Side-chain swaps in a minibinder against TrmO

The target was TrmO, the tRNA (N6-threonylcarbamoyladenosine(37)-N6)-methyltransferase from Synergistales.

Target sequence, possibly a single domain: MSGLWEISPIGKVLSPIKEPVKPDLFQNVRCSVEIYPEFKEGLLGLEEEKEVLVMFLFHLNIEISPLLVHPRGDISRPLRGVFATCSPTRPNSIGTNRCRLIALRNSYIDLIGLEAIDGTPVIDIKPFSCLDPRYDAEVKDLI

Starting minibinder, 77 residues: GTPEQRRALEEGARDMAARVLDLYLADGETPEQIFRVFDEFARSIADLTGYEFPEDDQEAALRAFARRIHDEVLAER

Computed backbone of the complex, before any changes:
Amino acid sequence: MSGLWEISPIGKVLSPIKEPVKPDLFQNVRCSVEIYPEFKEGLLGLEEEKEVLVMFLFHLNIEISPLLVHPRGDISRPLRGVFATCSPTRPNSIGTNRCRLIALRNSYIDLIGLEAIDGTPVIDIKPFSCLDPRYDAEVKDLI
Amino acid sequence: GTPEQRRALEEGARDMAARVLDLYLADGETPEQIFRVFDEFARSIADLTGYEFPEDDQEAALRAFARRIHDEVLAER
């Protein structure tokens, strides 16, 4: 397939949660993301942001990736298209979370709310302000 | 809390303290800077285990626990 692309992680998750758990157990859990040395320069200026969107891989997902899923894994619910859900069982296994940015350290980003287990590969980080037009208007008035 | 919850808390906290110390010392952080990070991890671990300290002031008990674990693990270095 001529359309295949290679994606390399930019870092990995350091978390006390080592295995899959219900999503609500992540809501207030503090974790860190290690940023690999070759990408650290890309963090410049991120300390000004309150929230980030973290993109990661559900790297332990070995299931076939169906296009129809039962919401929340509840077989009593009607099937939905996977793209109309946040199911971790999906093509390419990409997860995303809006997280609170607590601190930037030399090689680490401290976060709350990342729904990813320890060792999860991180593939990208974006300031959440890029996605909220109202937030962009407020940021224009800041240094 | 239960002896099983306490054991899970002890093991999880020691594992995290060791990892944070090894990684953050190599990253140029001081032990006290590292303790501030570990203290927050210890809170998360306690929440995950469900352990309740016997003391009335849960926050003070947790901080004392985190300080003890951090100092013990640091001393092993």

All structures and binding outcomes here were predicted by computer, and none was measured in an experiment.

The first trial made the swap Y24N in the binder's first helix, and predicted affinity went down. The tyrosine had hydrogen-bonded to target S32 and rested against target R105 and Y108. The variant could not be placed reliably, but asparagine was probably too small and polar to replace the ring. The starting sequence remained the working design.

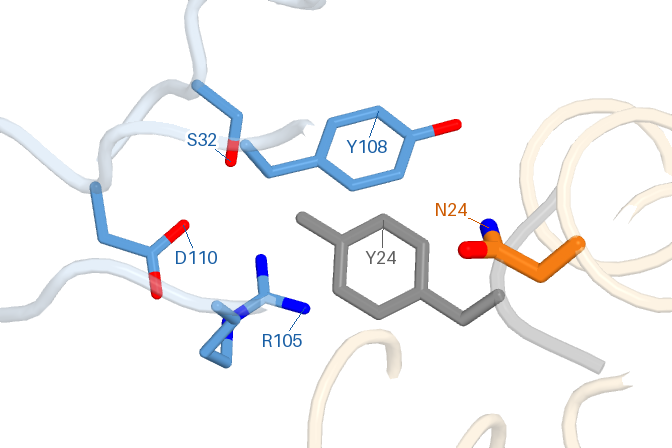
Y24N beside target S32, R105, Y108 and D110, with the old side chain gray, the new one orange and target residues blue. Here and below, any dashes link polar atoms that lie close in one sampled model; the text follows the consensus of the predictions, so the two can differ.

With D15T, also in the first helix, modelled binding got much worse. The aspartate had formed a salt bridge with target K18, which neutral threonine could not reproduce. Losing that charge pair may explain why no dependable complex emerged.

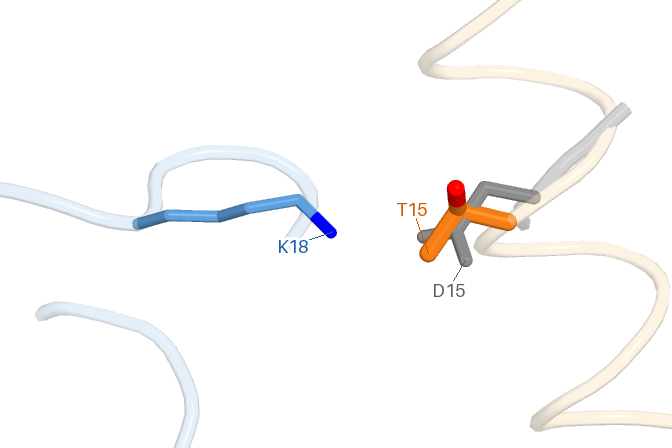
D15T near target K18.

The predicted effect of Y24F on binding was favorable. Removing the hydroxyl gave up the hydrogen bond to target S32, but the ring stayed against target R105 and Y108 and now also met target L14. Binder D27 stopped packing against target S107. Taken with Y24N, this suggested that the site valued a nonpolar ring more than a polar group. The F24 variant became the working design.

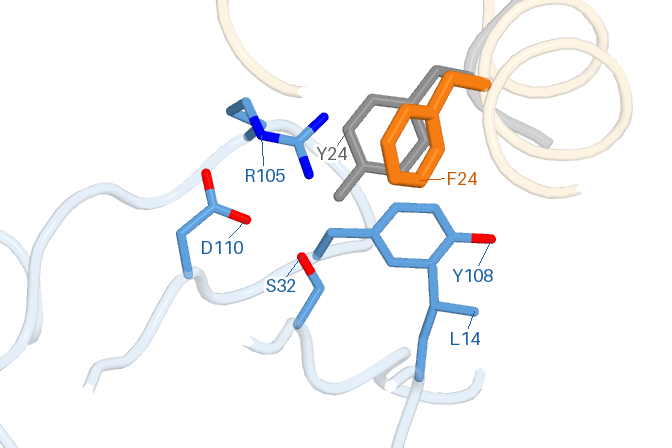
Y24F among target L14, S32, R105, Y108 and D110.

R19Q + F24E + V37W was predicted to perform far worse than the working design, and its placement was uncertain. The swaps removed the charge that paired with target D118, replaced the ring at binder position 24 with an acid, and put a bulky tryptophan where valine had touched target R105. Any of these could have hurt.

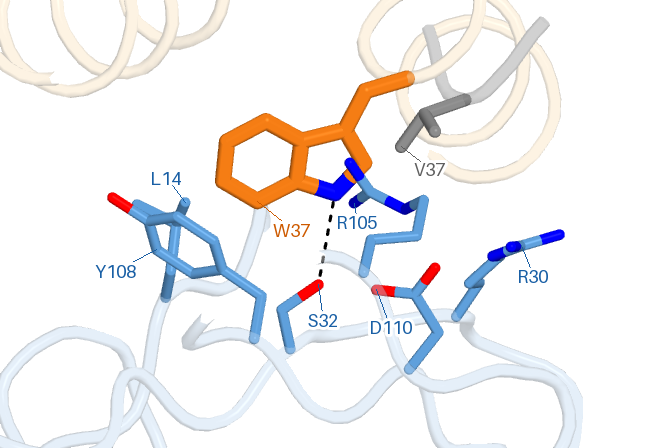
V37W with target L14, R30, S32, R105, Y108 and D110.

Predicted affinity for V37T, in the binder's second helix, went down. Threonine still lay against target R105 as valine had, although binder F41 lost its contact with target R30. Since valine and threonine are similar in shape, the likely cost was a hydroxyl in a spot better suited to a methyl group.

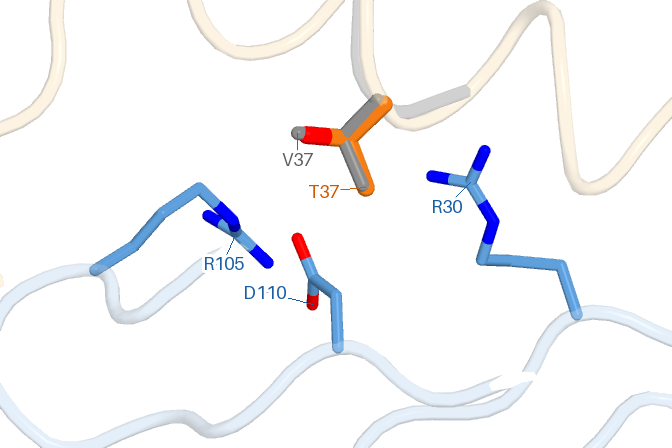
V37T beside target R30, R105 and D110.

When it came to R19K, in the first helix, computed binding stayed about where it was. Lysine kept the salt bridge to target D118, remained near the like charge of target K18, and added contact with target L14. Either long, positive side chain seemed to serve, and the working design retained R19.

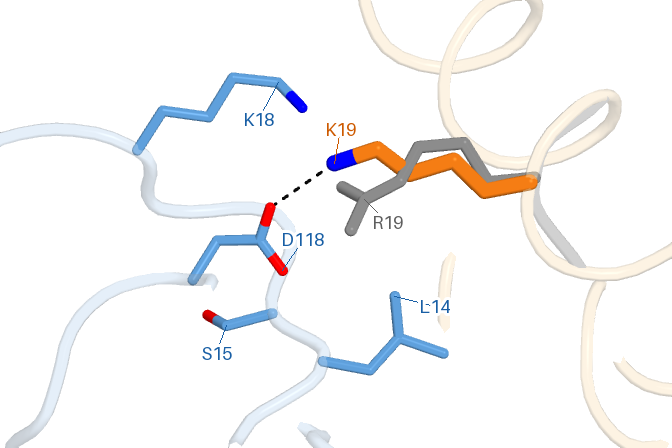
R19K with target L14, S15, K18 and D118.

The modelled effect of F41D was strongly unfavorable. From the second helix, the phenylalanine had covered target L14, P16, R30 and C31. Aspartate left no trustworthy bound structure, plausibly because a short, charged group could neither fill that largely nonpolar patch nor easily shed its water.

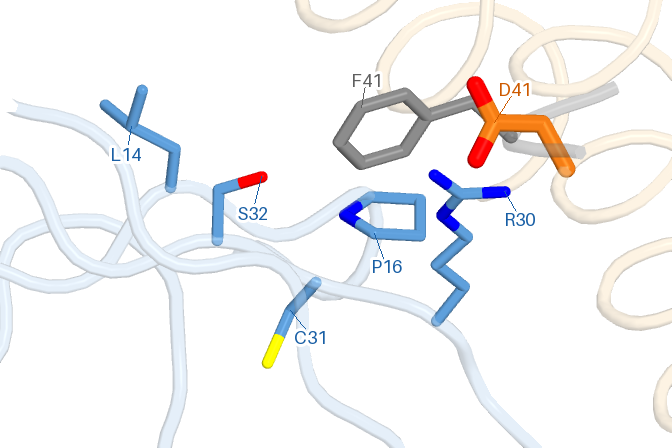
F41D among target L14, P16, R30, C31 and S32.

Against the target, G12E + V37T performed worse than the working design in the prediction. Binder G12, in the first helix, had no steady partner, whereas glutamate formed a salt bridge with target K18. Binder T37 only grazed target R30 and R105, and binder D27 regained its packing against target S107. V37T had already hurt alone, and the new bridge apparently did not make up for it.

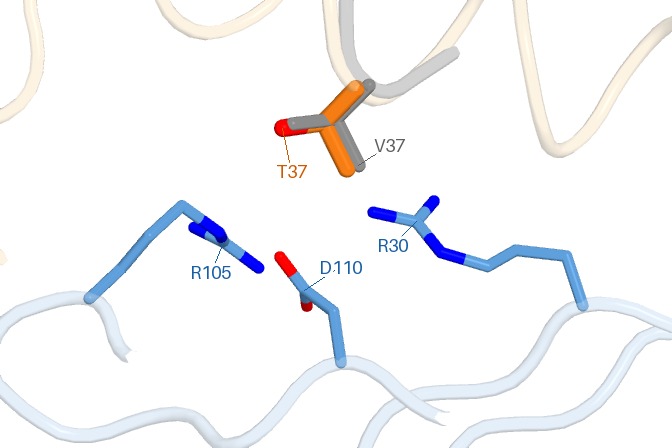
V37T near target R30, R105 and D110.

Predicted affinity for V20L + E40D + I45G fell sharply, with no clear binding arrangement. Binder V20 had just brushed target L14, while binder E40 had leaned on target R30 and binder I45 on target P16. Glycine removed a nonpolar side chain and may have loosened the second helix, but its effect could not be separated from the other swaps.

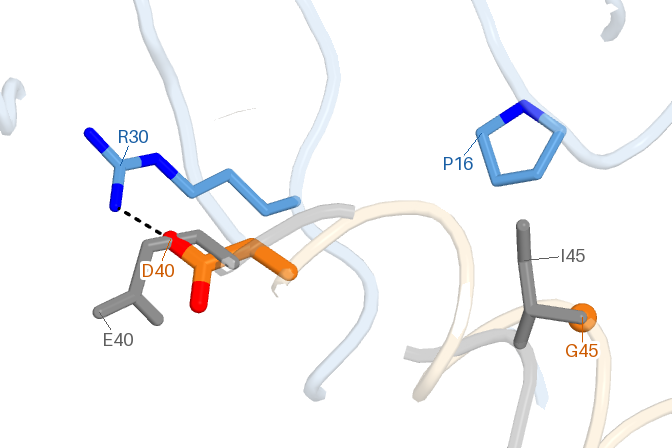
E40D and I45G with target P16 and R30.

With G12E + D47L, expected binding got much worse. Neither original residue had made steady contact with the target, and the variant could not be positioned with confidence. The contacts did not explain this result.

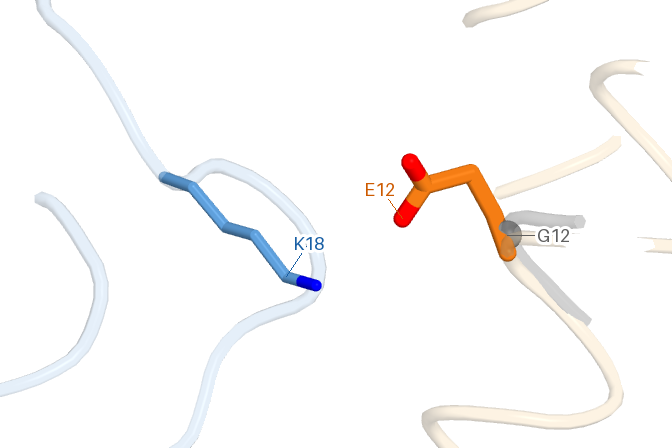
G12E beside target K18.

The computed effect of E40M, in the second helix, was strongly unfavorable. Glutamate had packed against target R30, and methionine yielded no reliable complex. Although no salt bridge had been seen there, a negative charge near the arginine may have mattered in a way that a neutral chain of similar length could not match.

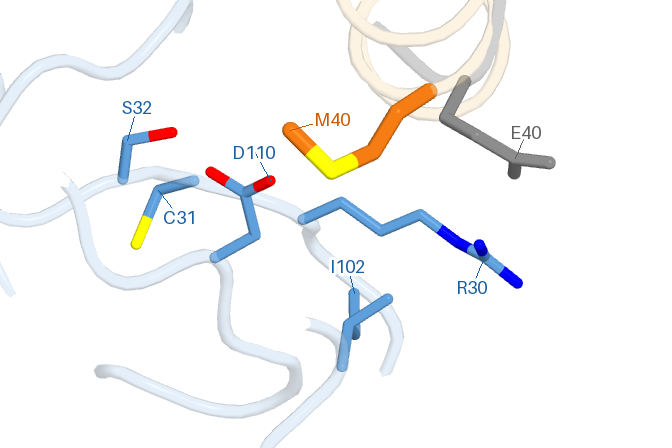
E40M among target R30, C31, S32, I102 and D110.

V20A + F24Y + E55D was predicted to fall far short of the working design, and its bound position was unresolved. It trimmed a side chain near target L14, restored the less favored tyrosine at binder position 24, and shortened a loop residue with no steady target contact. The tyrosine probably contributed, though its share was unknown.

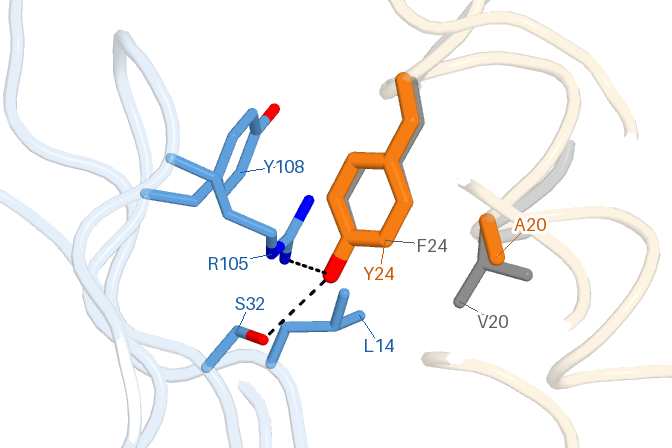
F24Y and V20A with target L14, S32, R105 and Y108.

Predicted affinity for R19A + L23F + E29Y dropped steeply, again without a dependable structure. Binder R19 had formed a salt bridge with target D118, as had binder loop residue E29 with target R105, and neither replacement carried a charge. Binder L23, which had rested on target L14, also grew bulkier. Lost charge pairing and crowding were both possible causes.

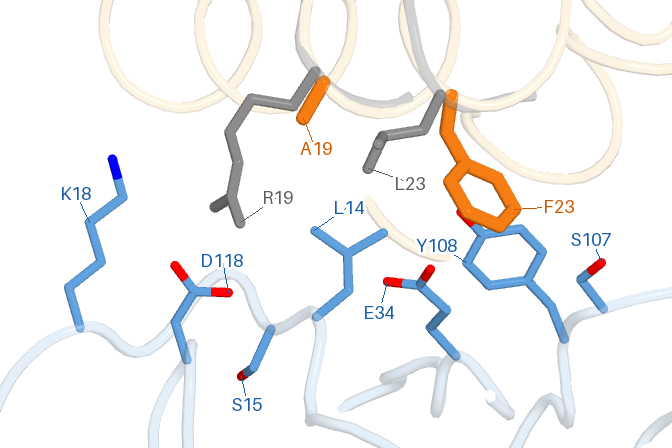
L23F and R19A laid onto the earlier design's pose, with target L14, S15, K18, E34, S107, Y108 and D118.

As for R19Y, modelled binding got much worse, and the binder had no well-defined placement. Tyrosine could not form the salt bridge to target D118. Because lysine had been tolerated, positive charge on a flexible chain looked like the important feature.

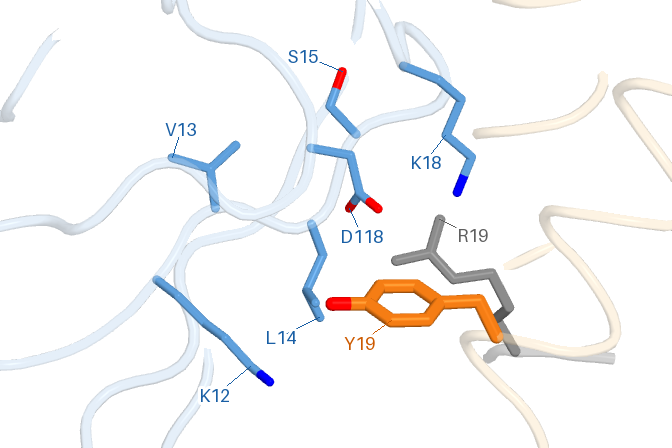
R19Y near target K12, V13, L14, S15, K18 and D118.

The predicted effect of R19D + L23W + D27Y was heavily unfavorable. Binder D27, at the end of the first helix, had hydrogen-bonded to the target loop at N106 and S107 and touched target Y108. Tyrosine may have disrupted that network, while the new aspartate could have repelled target D118 and tryptophan crowded target L14. No reliable structure was available to distinguish these possibilities.

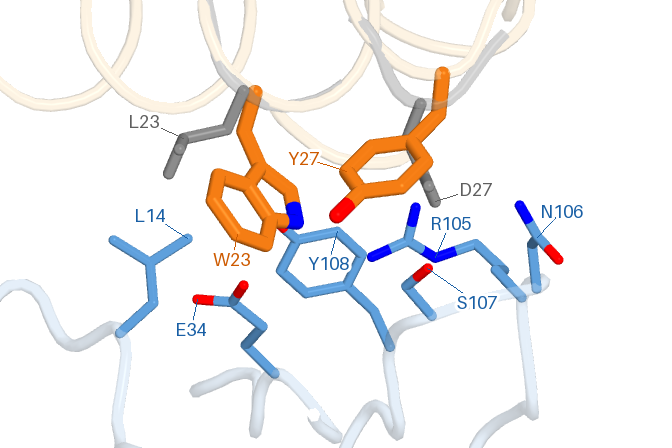
D27Y and L23W laid onto the earlier design's pose, with target L14, E34, R105, N106, S107 and Y108.

G12E + I34V + E55G was predicted to perform better than the working design. Binder E12 again formed a salt bridge with target K18, while binder F41 lost contact with target R30. Binder positions 34, in the second helix, and 55, in a loop, had no steady target contact before or after. The bridge was the visible gain, but G12E had also appeared in two losing combinations, so no single swap could take the credit. All three were carried into the working design.

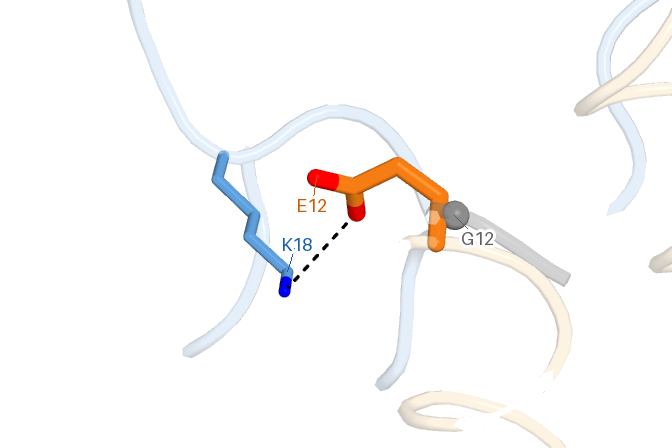
G12E with target K18.

Predicted affinity for M16L + L25G + F41Y went far down, leaving the complex uncertain. Binder M16 and F41 had both packed against target L14 and P16, whereas binder L25 had no steady partner on the target. A branched side chain or an added hydroxyl may have fitted that patch poorly, or glycine may have weakened the first helix.

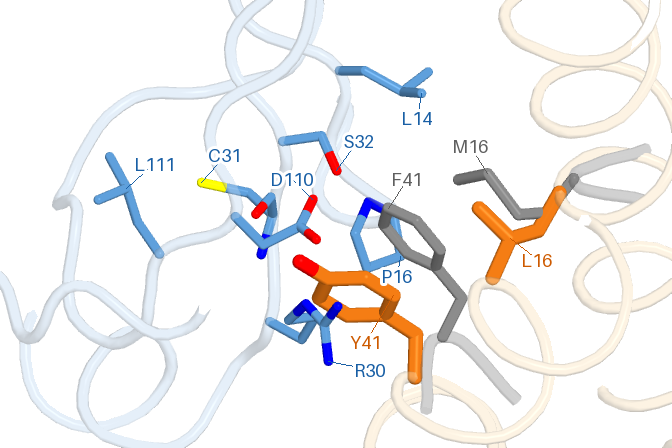
F41Y and M16L laid onto the earlier design's pose, with target L14, P16, R30, C31, S32, D110 and L111.

With L23F alone, computed binding got much worse. Leucine had sat against target L14, and phenylalanine gave no convincing bound arrangement. Both are nonpolar, so the trouble was probably the size and shape of the rigid ring.

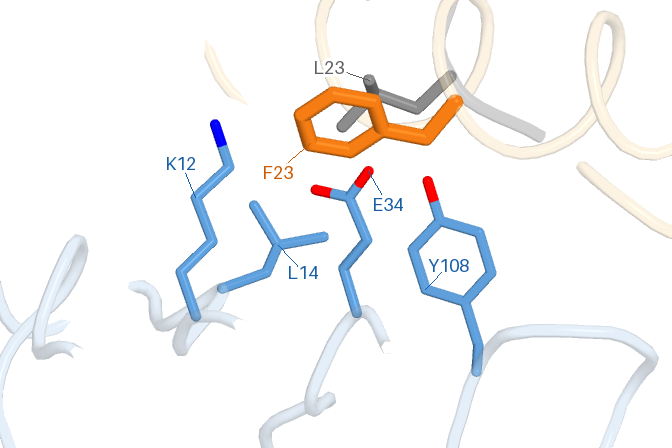
L23F among target K12, L14, E34 and Y108.

The modelled effect of D39V + S44I, both in the second helix, was favorable. Serine had touched target V29 and hydrogen-bonded to the backbone of target R30. Isoleucine gave up that bond and nestled against target P16, I17, V29 and R30. Binder L48 lost contact with target P16, and binder D27 regained packing against target S107. Broader nonpolar coverage was a plausible reason for the gain, although D39V, with no steady target contact either way, could have helped indirectly. Both swaps joined the working design.

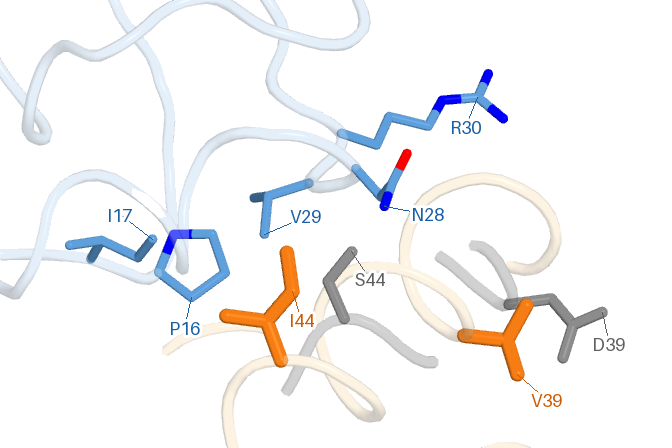
S44I and D39V with target P16, I17, N28, V29 and R30.

The best design overall carried G12E + Y24F + I34V + D39V + S44I + E55G. Its interface was modelled with confidence, and it was predicted to bind far better than the starting design.

Final sequence: GTPEQRRALEEEARDMAARVLDLFLADGETPEQVFRVFVEFARIIADLTGYEFPGDDQEAALRAFARRIHDEVLAER

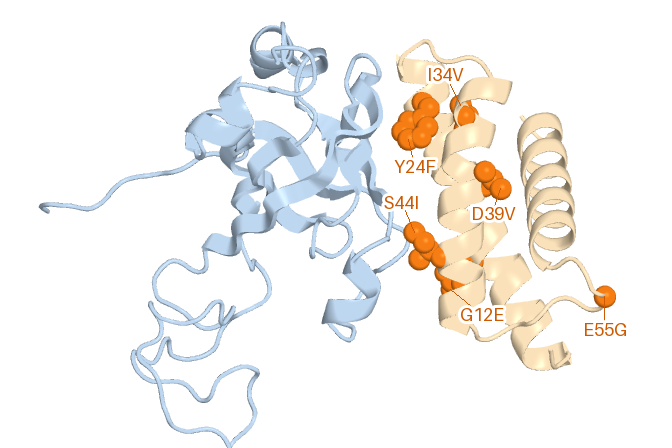
The whole final complex, with the target pale blue, the binder pale orange and side chains that differ from the start as orange spheres.

The predictions favored a binder that covered target L14, P16, I17 and V29 with well-fitted nonpolar side chains. That meant leucine at binder position 23, phenylalanine at 24 and 41, and probably isoleucine at 44, supported by binder M16, I45 and L48. Beside target R105, valine was preferred to threonine at binder position 37.

Around that patch, the predictions favored complementary polar groups: arginine or lysine at binder position 19 for target D118, glutamate at 40 beside target R30, and an acid near target K18. Binder D15 supplied that last salt bridge at the start, and binder E12 did so in the final complex. Binder D27 and E29 held the target's N106–S107 loop and R105 respectively, though neither was tested alone. The changes to avoid, by these predictions, were removing the charge at binder position 15, 19 or 40, adding polarity at 24, 37 or 41, and placing an aromatic ring at 23.